# Designing a minibinder for a SnoaL-like domain protein

The target is a SnoaL-like domain protein from Alphaproteobacteria.

Target sequence: MTLKSEIEKIDDGFFAALNAMFEGDVAPMEALWSHADDVIYMGPSPDLFHIGWKVTDQDWVAQGRALLGGSIKVLNRHVVLGDTLATVHHVAEASGQGDGSGIRMRGTNVYRHEGGAWKLIAHHSDPLPYIDL

Starting binder: MSRAEKLKSAQERAEKYKAEYKEARRLIREVLDSGDDSPDAEQTLIDLKNAAGIAFWPYLLARAEIRKLQQ

Predicted complex (target, then binder):
Amino acid sequence: MTLKSEIEKIDDGFFAALNAMFEGDVAPMEALWSHADDVIYMGPSPDLFHIGWKVTDQDWVAQGRALLGGSIKVLNRHVVLGDTLATVHHVAEASGQGDGSGIRMRGTNVYRHEGGAWKLIAHHSDPLPYIDL
Amino acid sequence: MSRAEKLKSAQERAEKYKAEYKEARRLIREVLDSGDDSPDAEQTLIDLKNAAGIAFWPYLLARAEIRKLQQ
């Protein structure tokens, strides 16, 4: 398996972890992230910019407890590889539980090689509502 | 459900989540205006910002549903 393919598989795990979180199970998301003090969680809410695992985990736990429902899938992504960091840039589509329409999200995940494993150290996402035109 | 009933439901959900989002933002402003910089106030701000995010997400989805149903 190439390094690019390994990162893509880990990033598939991010979207699977989001879908588990929508149903109340945050354990996959907590396992994916680095638990370091320098991780960053930003968006999609305008007020959301967390630095460090402690506050980031509080947010994931709160989201899981909210039982948000719905689903998300990646539509397009691109991996950029460095020595100890990798970035994944994506467009994703999130959908509600009913027969509602989806919203497009644009985002970036940054993974860092830590102790023999690649861990998520930054997630940034924003909606693209104007793209519906 | 009919298209009209689905639209009314989505509009009601959008209004509900918008109100929850605005209330969380109002409470954030109250804490900031209080000048209280204690650890308890800091944790309250974190909880309120997380609550705002939890309302924001379903609001976005309800808005998208309204747009689709009005096409």

All structures and binding outcomes here are computed, and none has been tested experimentally.

## Helix 2 and its target contacts

Mutant 1. Binder N50, in helix 2, hydrogen-bonds to target H50 and rests against D59. Is N50A a help, a hindrance or neither?

Result: A predicted help. Alanine only grazes target D59 and A62, while binder I46 gains contact with target Q58. A smaller side chain may let the helix settle. This mutant becomes the template, the best design so far, on which further replacements are made.

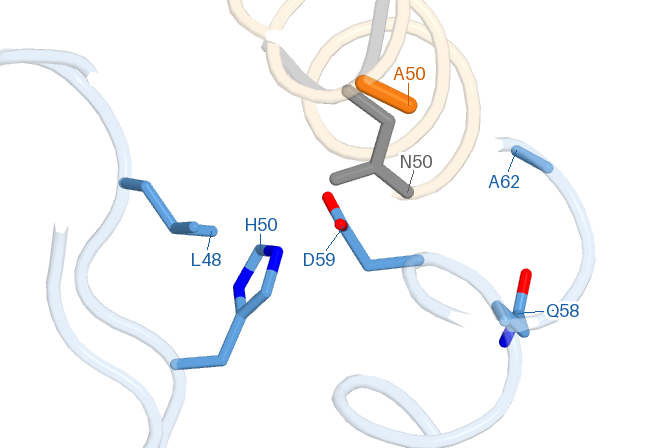
N50A near target H50, D59 and A62, with the old side chain gray, the new one orange and target residues blue. Dashes in these pictures mark polar contacts in a single prediction; some don't hold up in repeat predictions, and the text doesn't count them.

Mutant 2. Binder K49 and A52 make little contact, while L61 lies against target S95, G96 and I103. How would you characterise K49R+A52V+L61Q?

Result: Very unfavourable in the prediction. R49 reaches target H50, V52 stays marginal and Q61 loses target S95. A polar amide may suit this largely nonpolar patch poorly, though no replacement is isolated.

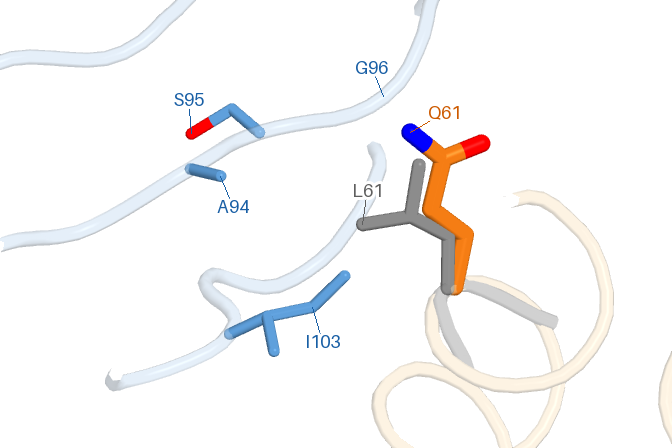
L61Q beside target S95, G96 and I103.

Mutant 3. Binder I46 touches target V55 and Q58, F56 covers the P44–P46 loop, and L61 meets I103. Does I46V+F56M+L61K improve, impair or maintain binding?

Result: It likely impairs it greatly. V46 and M56 keep their partners. K61 hydrogen-bonds to the target L68 backbone but leaves S95 and G96. Its charge beside target I103 is one possible cause.

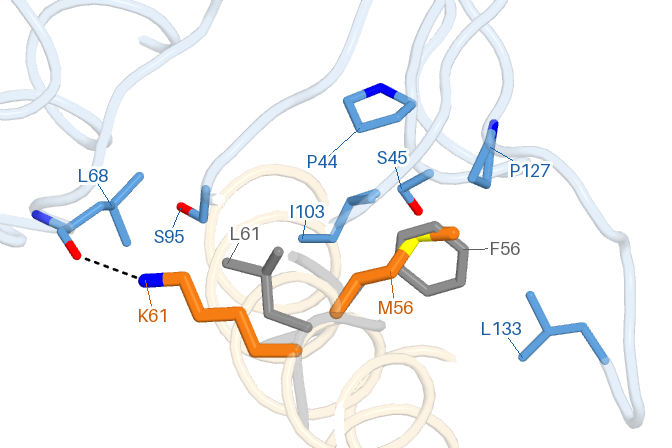
L61K and F56M near target P44, S45, L68 and I103.

## Around the target's P44–P46 loop

Mutant 4. Binder G53 skims target S45, F56 covers that loop, and L61 meets S95, G96 and I103. What is your verdict on G53W+F56Y+L61F?

Result: Little predicted change. W53 wedges among target P44, L48 and Q63 and hydrogen-bonds to D59, while Y56 bonds to the P44 backbone. The binder shifts, losing contact with target V55 and the bond from its own Q43 to target Q58, perhaps cancelling the gains.

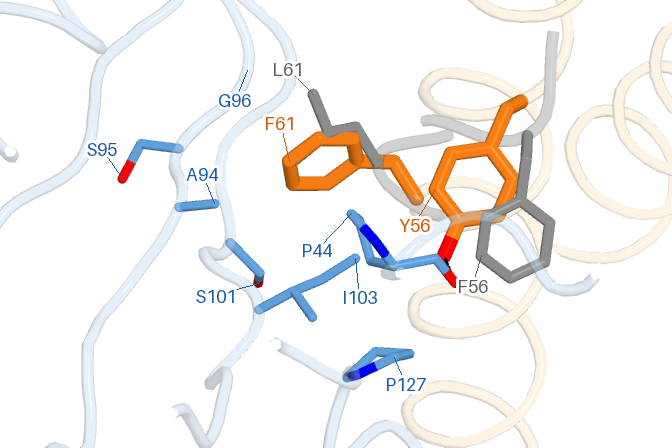
L61F and F56Y near target P44, S95, G96 and I103.

Mutant 5. Binder G53 has no side chain to offer target S45. What effect does G53W have alone?

Result: Neutral, as modelled. The ring contacts target P44, L48, Q63 and L68 and bonds to D59. The binder again shifts and loses the same contacts, so tryptophan appears to trade one fit for another.

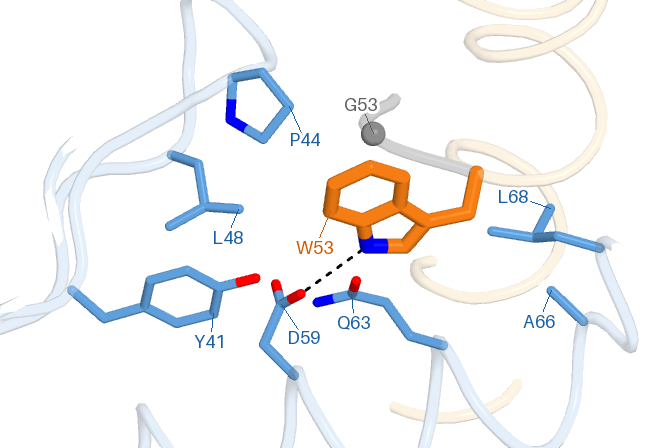
G53W among target P44, L48, D59, Q63 and L68.

Mutant 6. Binder G53 and F56 both face the target's P44–P46 loop. What would you estimate for G53W+F56Y?

Result: Binding is likely maintained. The tyrosine hydroxyl bonds to the target P44 backbone, with no evident benefit over tryptophan alone.

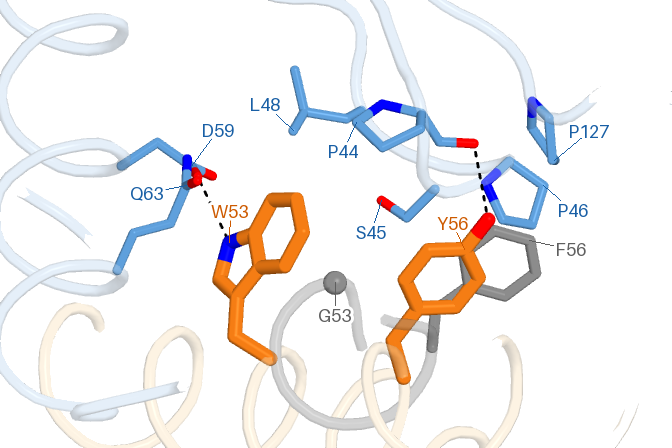
F56Y and G53W near target P44, P46, L48 and D59.

Mutant 7. Binder F56 spans target P44, S45 and P46. Does F56V help or hinder?

Result: A predicted hindrance. Valine retains only target S45. Aromatic rings stack well against prolines, and this short side chain probably cannot reach them.

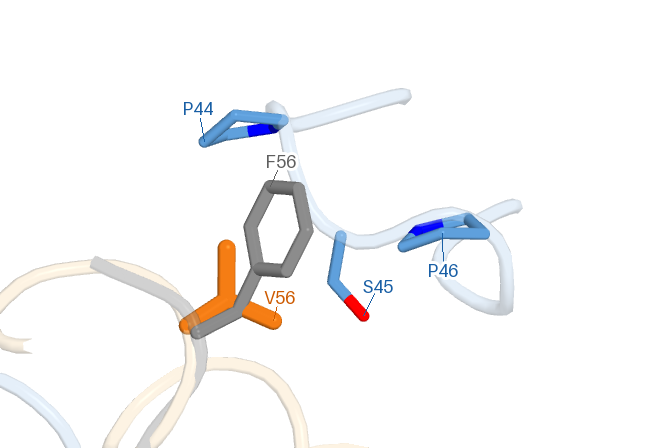
F56V beside target P44, S45 and P46.

## The target surface around I103

Mutant 8. Binder Q43 hydrogen-bonds to target Q58, K49 brushes H50, and A64 sits loosely by S101–I103. How would you characterise Q43L+K49M+A64V?

Result: Strongly unfavourable for predicted binding. L43 has no lasting contact, M49 meets target H50, and V64 presses against G102 and I103. Binder W57 loses target I103. The missing bond or crowding by valine could each contribute.

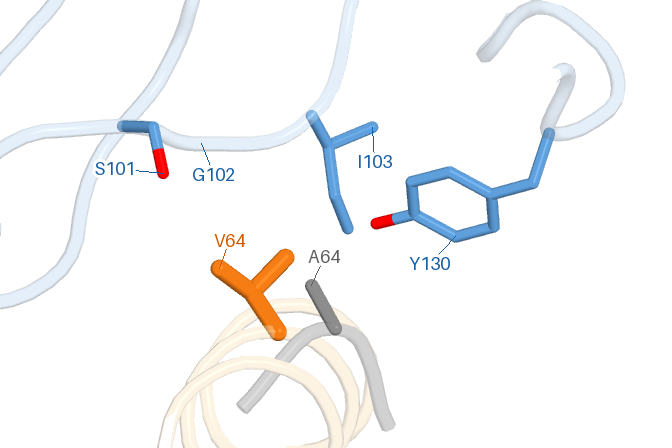
A64V beside target S101, G102 and I103.

Mutant 9. Binder L61 rests on target S95, G96 and I103. Does L61F alone improve, impair or maintain binding?

Result: It likely impairs it. The ring reaches target F22, G70 and A94, but both it and binder W57 lose target I103. In this pose, the larger residue may disturb their shared fit.

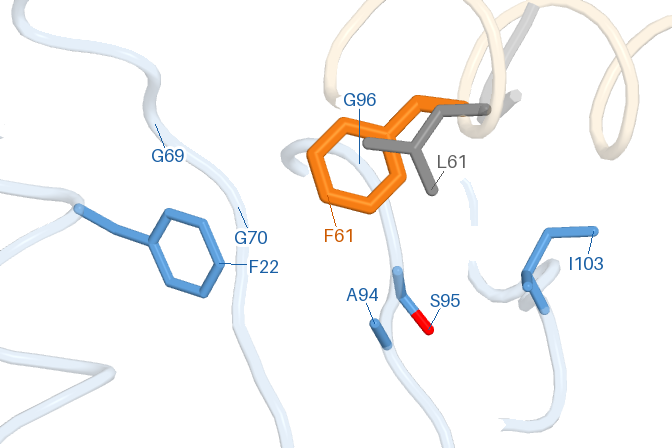
L61F near target F22, G70, A94 and I103.

## The target's Q58–A66 helix and nearby loops

Mutant 10. Binder G53 skims target S45, and I54 contacts A62, Q63 and A66. Is G53W+I54R a help, a hindrance or neither?

Result: A predicted help, and the new template. W53 takes its familiar site and the binder shifts. R54 keeps only target A66, while binder D47 forms a salt bridge with target R65. Since G53W alone is neutral, arginine seems to make the difference, perhaps by accommodating the shifted pose.

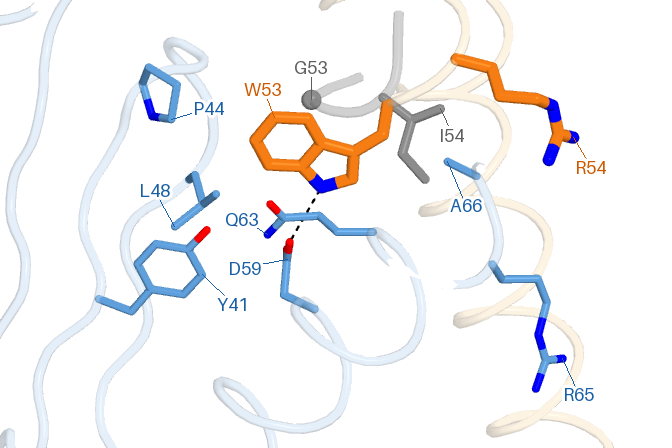
G53W and I54R near target L48, D59, R65 and A66.

Mutant 11. Binder F56 still covers target P44–P46. What is the effect of F56Y on this template?

Result: Neutral in the prediction. Tyrosine keeps those contacts and bonds to the target P44 backbone, which may only repay the cost of taking its hydroxyl out of water.

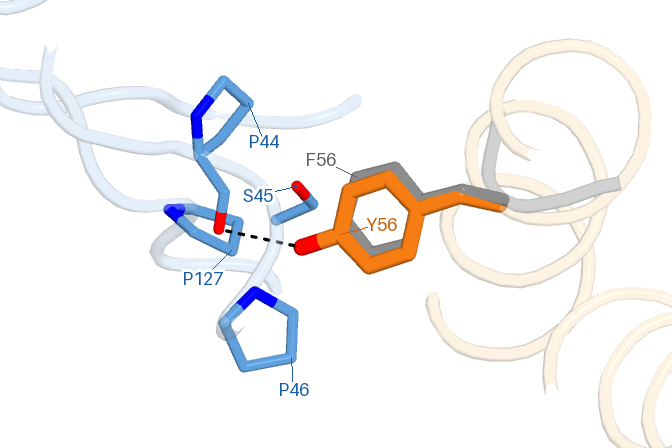
F56Y beside target P44, S45 and P46.

Mutant 12. Binder A50 now nestles against target A62, R65 and A66, and W53 lies between P44, L48, Q63 and L68. What would you estimate for A50W+W53S?

Result: Binding is likely much impaired, and no reliable pose emerges. The pair plausibly crowds a tight site while emptying a roomy one, but there are no contacts to confirm this.

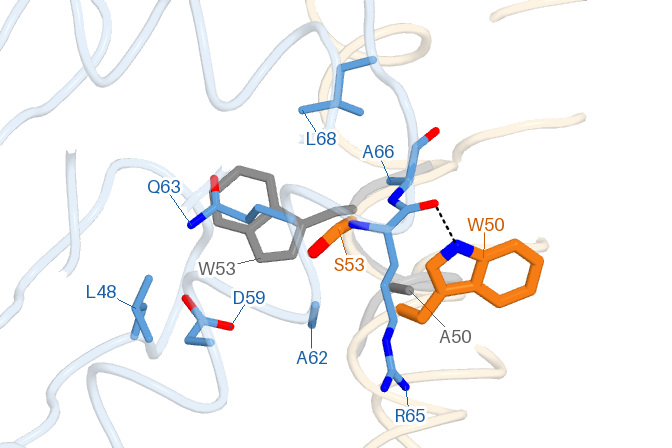
W53S and A50W near target L48, D59, A62 and A66.

## The edges and centre of the interface

Mutant 13. Binder L45 only grazes target Q58. What is your verdict on L45Y?

Result: Neither help nor hindrance, as computed. Tyrosine leans on target Q58, whose hydrogen bond passes from binder K49 to E42. These edge contacts seem interchangeable.

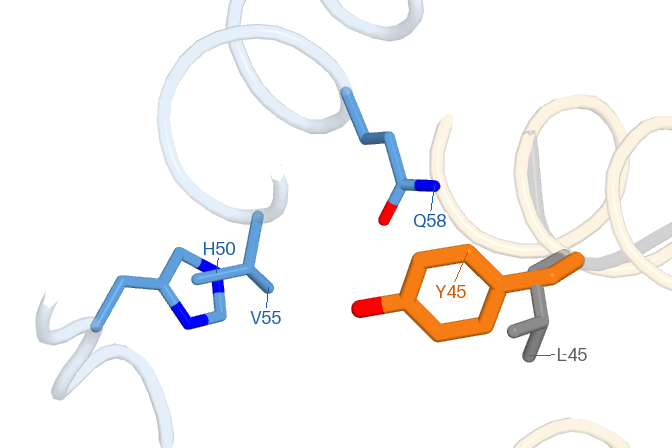
L45Y near target V55 and Q58.

Mutant 14. Binder E65 scarcely meets target S101. How would you characterise E65L?

Result: Neutral for predicted binding. Leucine removes a negative charge near target D99 but makes only faint contact, probably too little to matter.

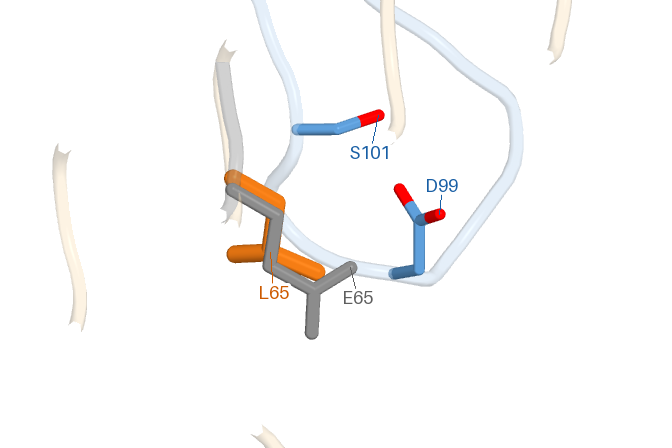
E65L near target D99 and S101.

Mutant 15. Binder W53 fills the site by target L48 and bonds to D59, while K68 brushes S101. Does W53S+K68H improve, impair or maintain binding?

Result: It likely impairs it greatly. Serine hardly reaches the target, and binder W57 loses target F22 and A94. H68 stays marginal, so losing tryptophan is the likelier cause, though it is not isolated.

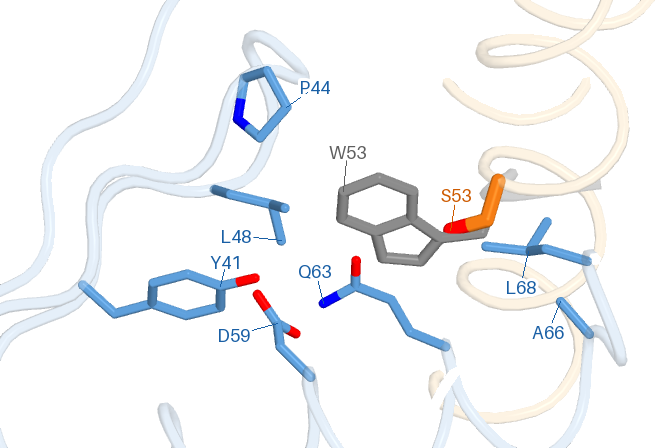
W53S among target P44, L48, D59, Q63 and L68.

## Contacts across both binder helices

Mutant 16. Binder R25, in helix 1, forms a salt bridge with target D47. Binder F56 covers target P44–P46, and L61 touches G96 and I103. Does R25E+F56Y+L61F help or hinder?

Result: A predicted help, giving a new template, even though E25 puts like charges together. Y56 bonds to the target P44 backbone, and F61 spans A94–G96 while keeping I103. Binder K18 and Y21 gain target L133, and binder Y59 bonds to the target D132 backbone. F56Y alone is neutral and L61F hurts an earlier template, so the gain probably depends on context.

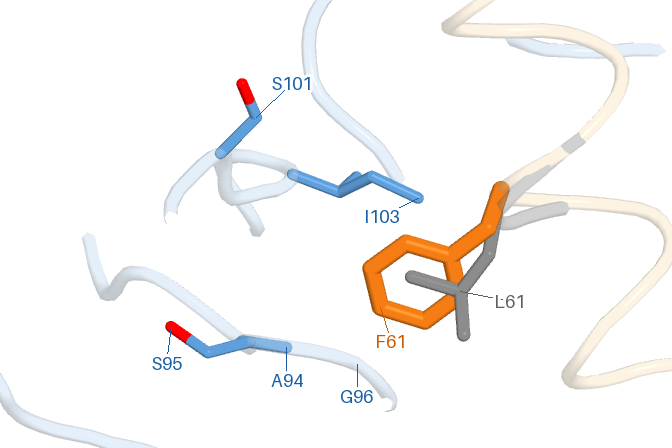
L61F beside target A94, S95, G96 and I103.

Mutant 17. Binder W53 contacts target P44, L48, Q63 and L68, and Y56 covers P44–P46. What is the effect of W53Y+Y56R?

Result: Very unfavourable, as modelled. The bonds to target D59 and the P44 backbone survive, but Y53 loses P44, L48 and L68, and R56 no longer lies over the loop. Hydrogen bonds apparently cannot replace that nonpolar contact.

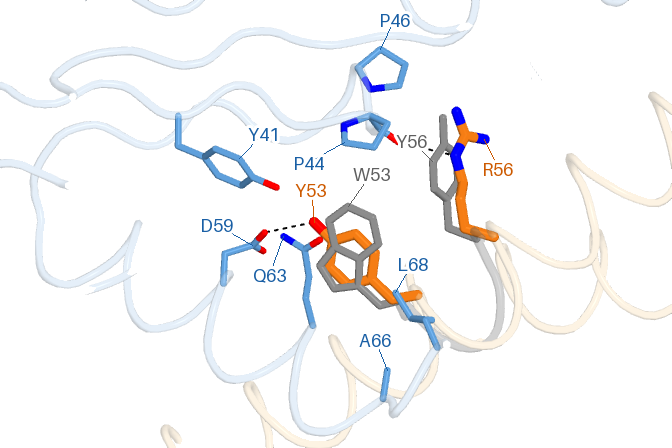
W53Y and Y56R near target P44, P46, D59 and L68.

Mutant 18. Binder E42 and L45 both lightly brush target Q58. What would you estimate for E42K+L45V?

Result: Binding is likely impaired. Both stay peripheral, yet binder I46 loses target V61, and binder K18 and Y21 lose target L133. The local contacts do not explain why.

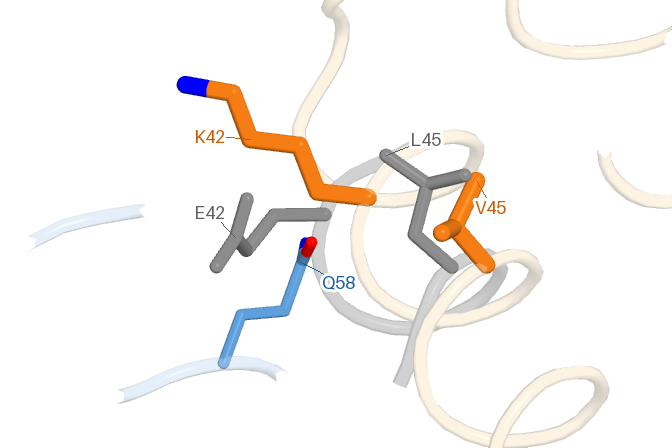
E42K and L45V near target Q58.

Mutant 19. Binder Y56 covers the target loop and bonds to its P44 backbone. Is Y56F a help, a hindrance or neither?

Result: A predicted hindrance. The ring stays, but the bond goes, as do the helix 1 contacts with target L133. The hydroxyl, previously neutral, seems useful alongside binder E25 and F61.

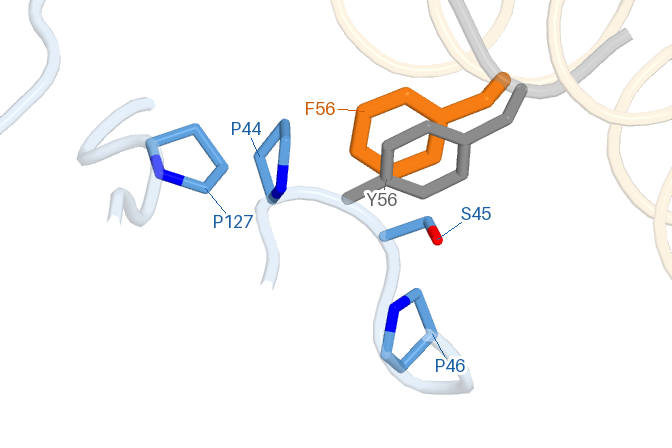
Y56F beside target P44, S45 and P46.

## What the target wants

The best design is mutant 16, carrying R25E+N50A+G53W+I54R+F56Y+L61F. Its modelled interface is confident, and its predicted binding is far better than the starting binder's.

Final binder: MSRAEKLKSAQERAEKYKAEYKEAERLIREVLDSGDDSPDAEQTLIDLKAAAWRAYWPYLFARAEIRKLQQ

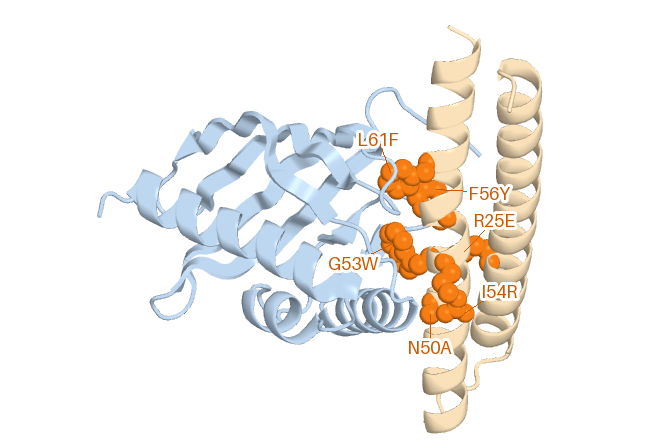
The final complex, with the target pale blue, the binder pale orange and the changed side chains as orange spheres.

The predictions favor a small residue at binder position 50, against target A62 and A66, and tryptophan at 53, paired with arginine at 54. Position 56 wants an aromatic ring over target P44–P46, with tyrosine preferred in the final setting. Position 61 suits a hydrophobic residue that keeps contact with target I103.

Binder I46 and D47 hold the target helix around R65, and binder W57 meets target F22, L68 and A94. Binder K18, Y21, Y59, L60 and R63 engage the target's I131–L133 tail. Most of these are not varied, so their individual worth is unknown.

The predictions discourage valine at 56. They also disfavor, only within combinations, bulk at 50, smaller residues in place of W53 and polar residues at 61. Edge positions 45 and 65 offer little in these mutants, and an added hydrogen bond is no guarantee of better predicted binding.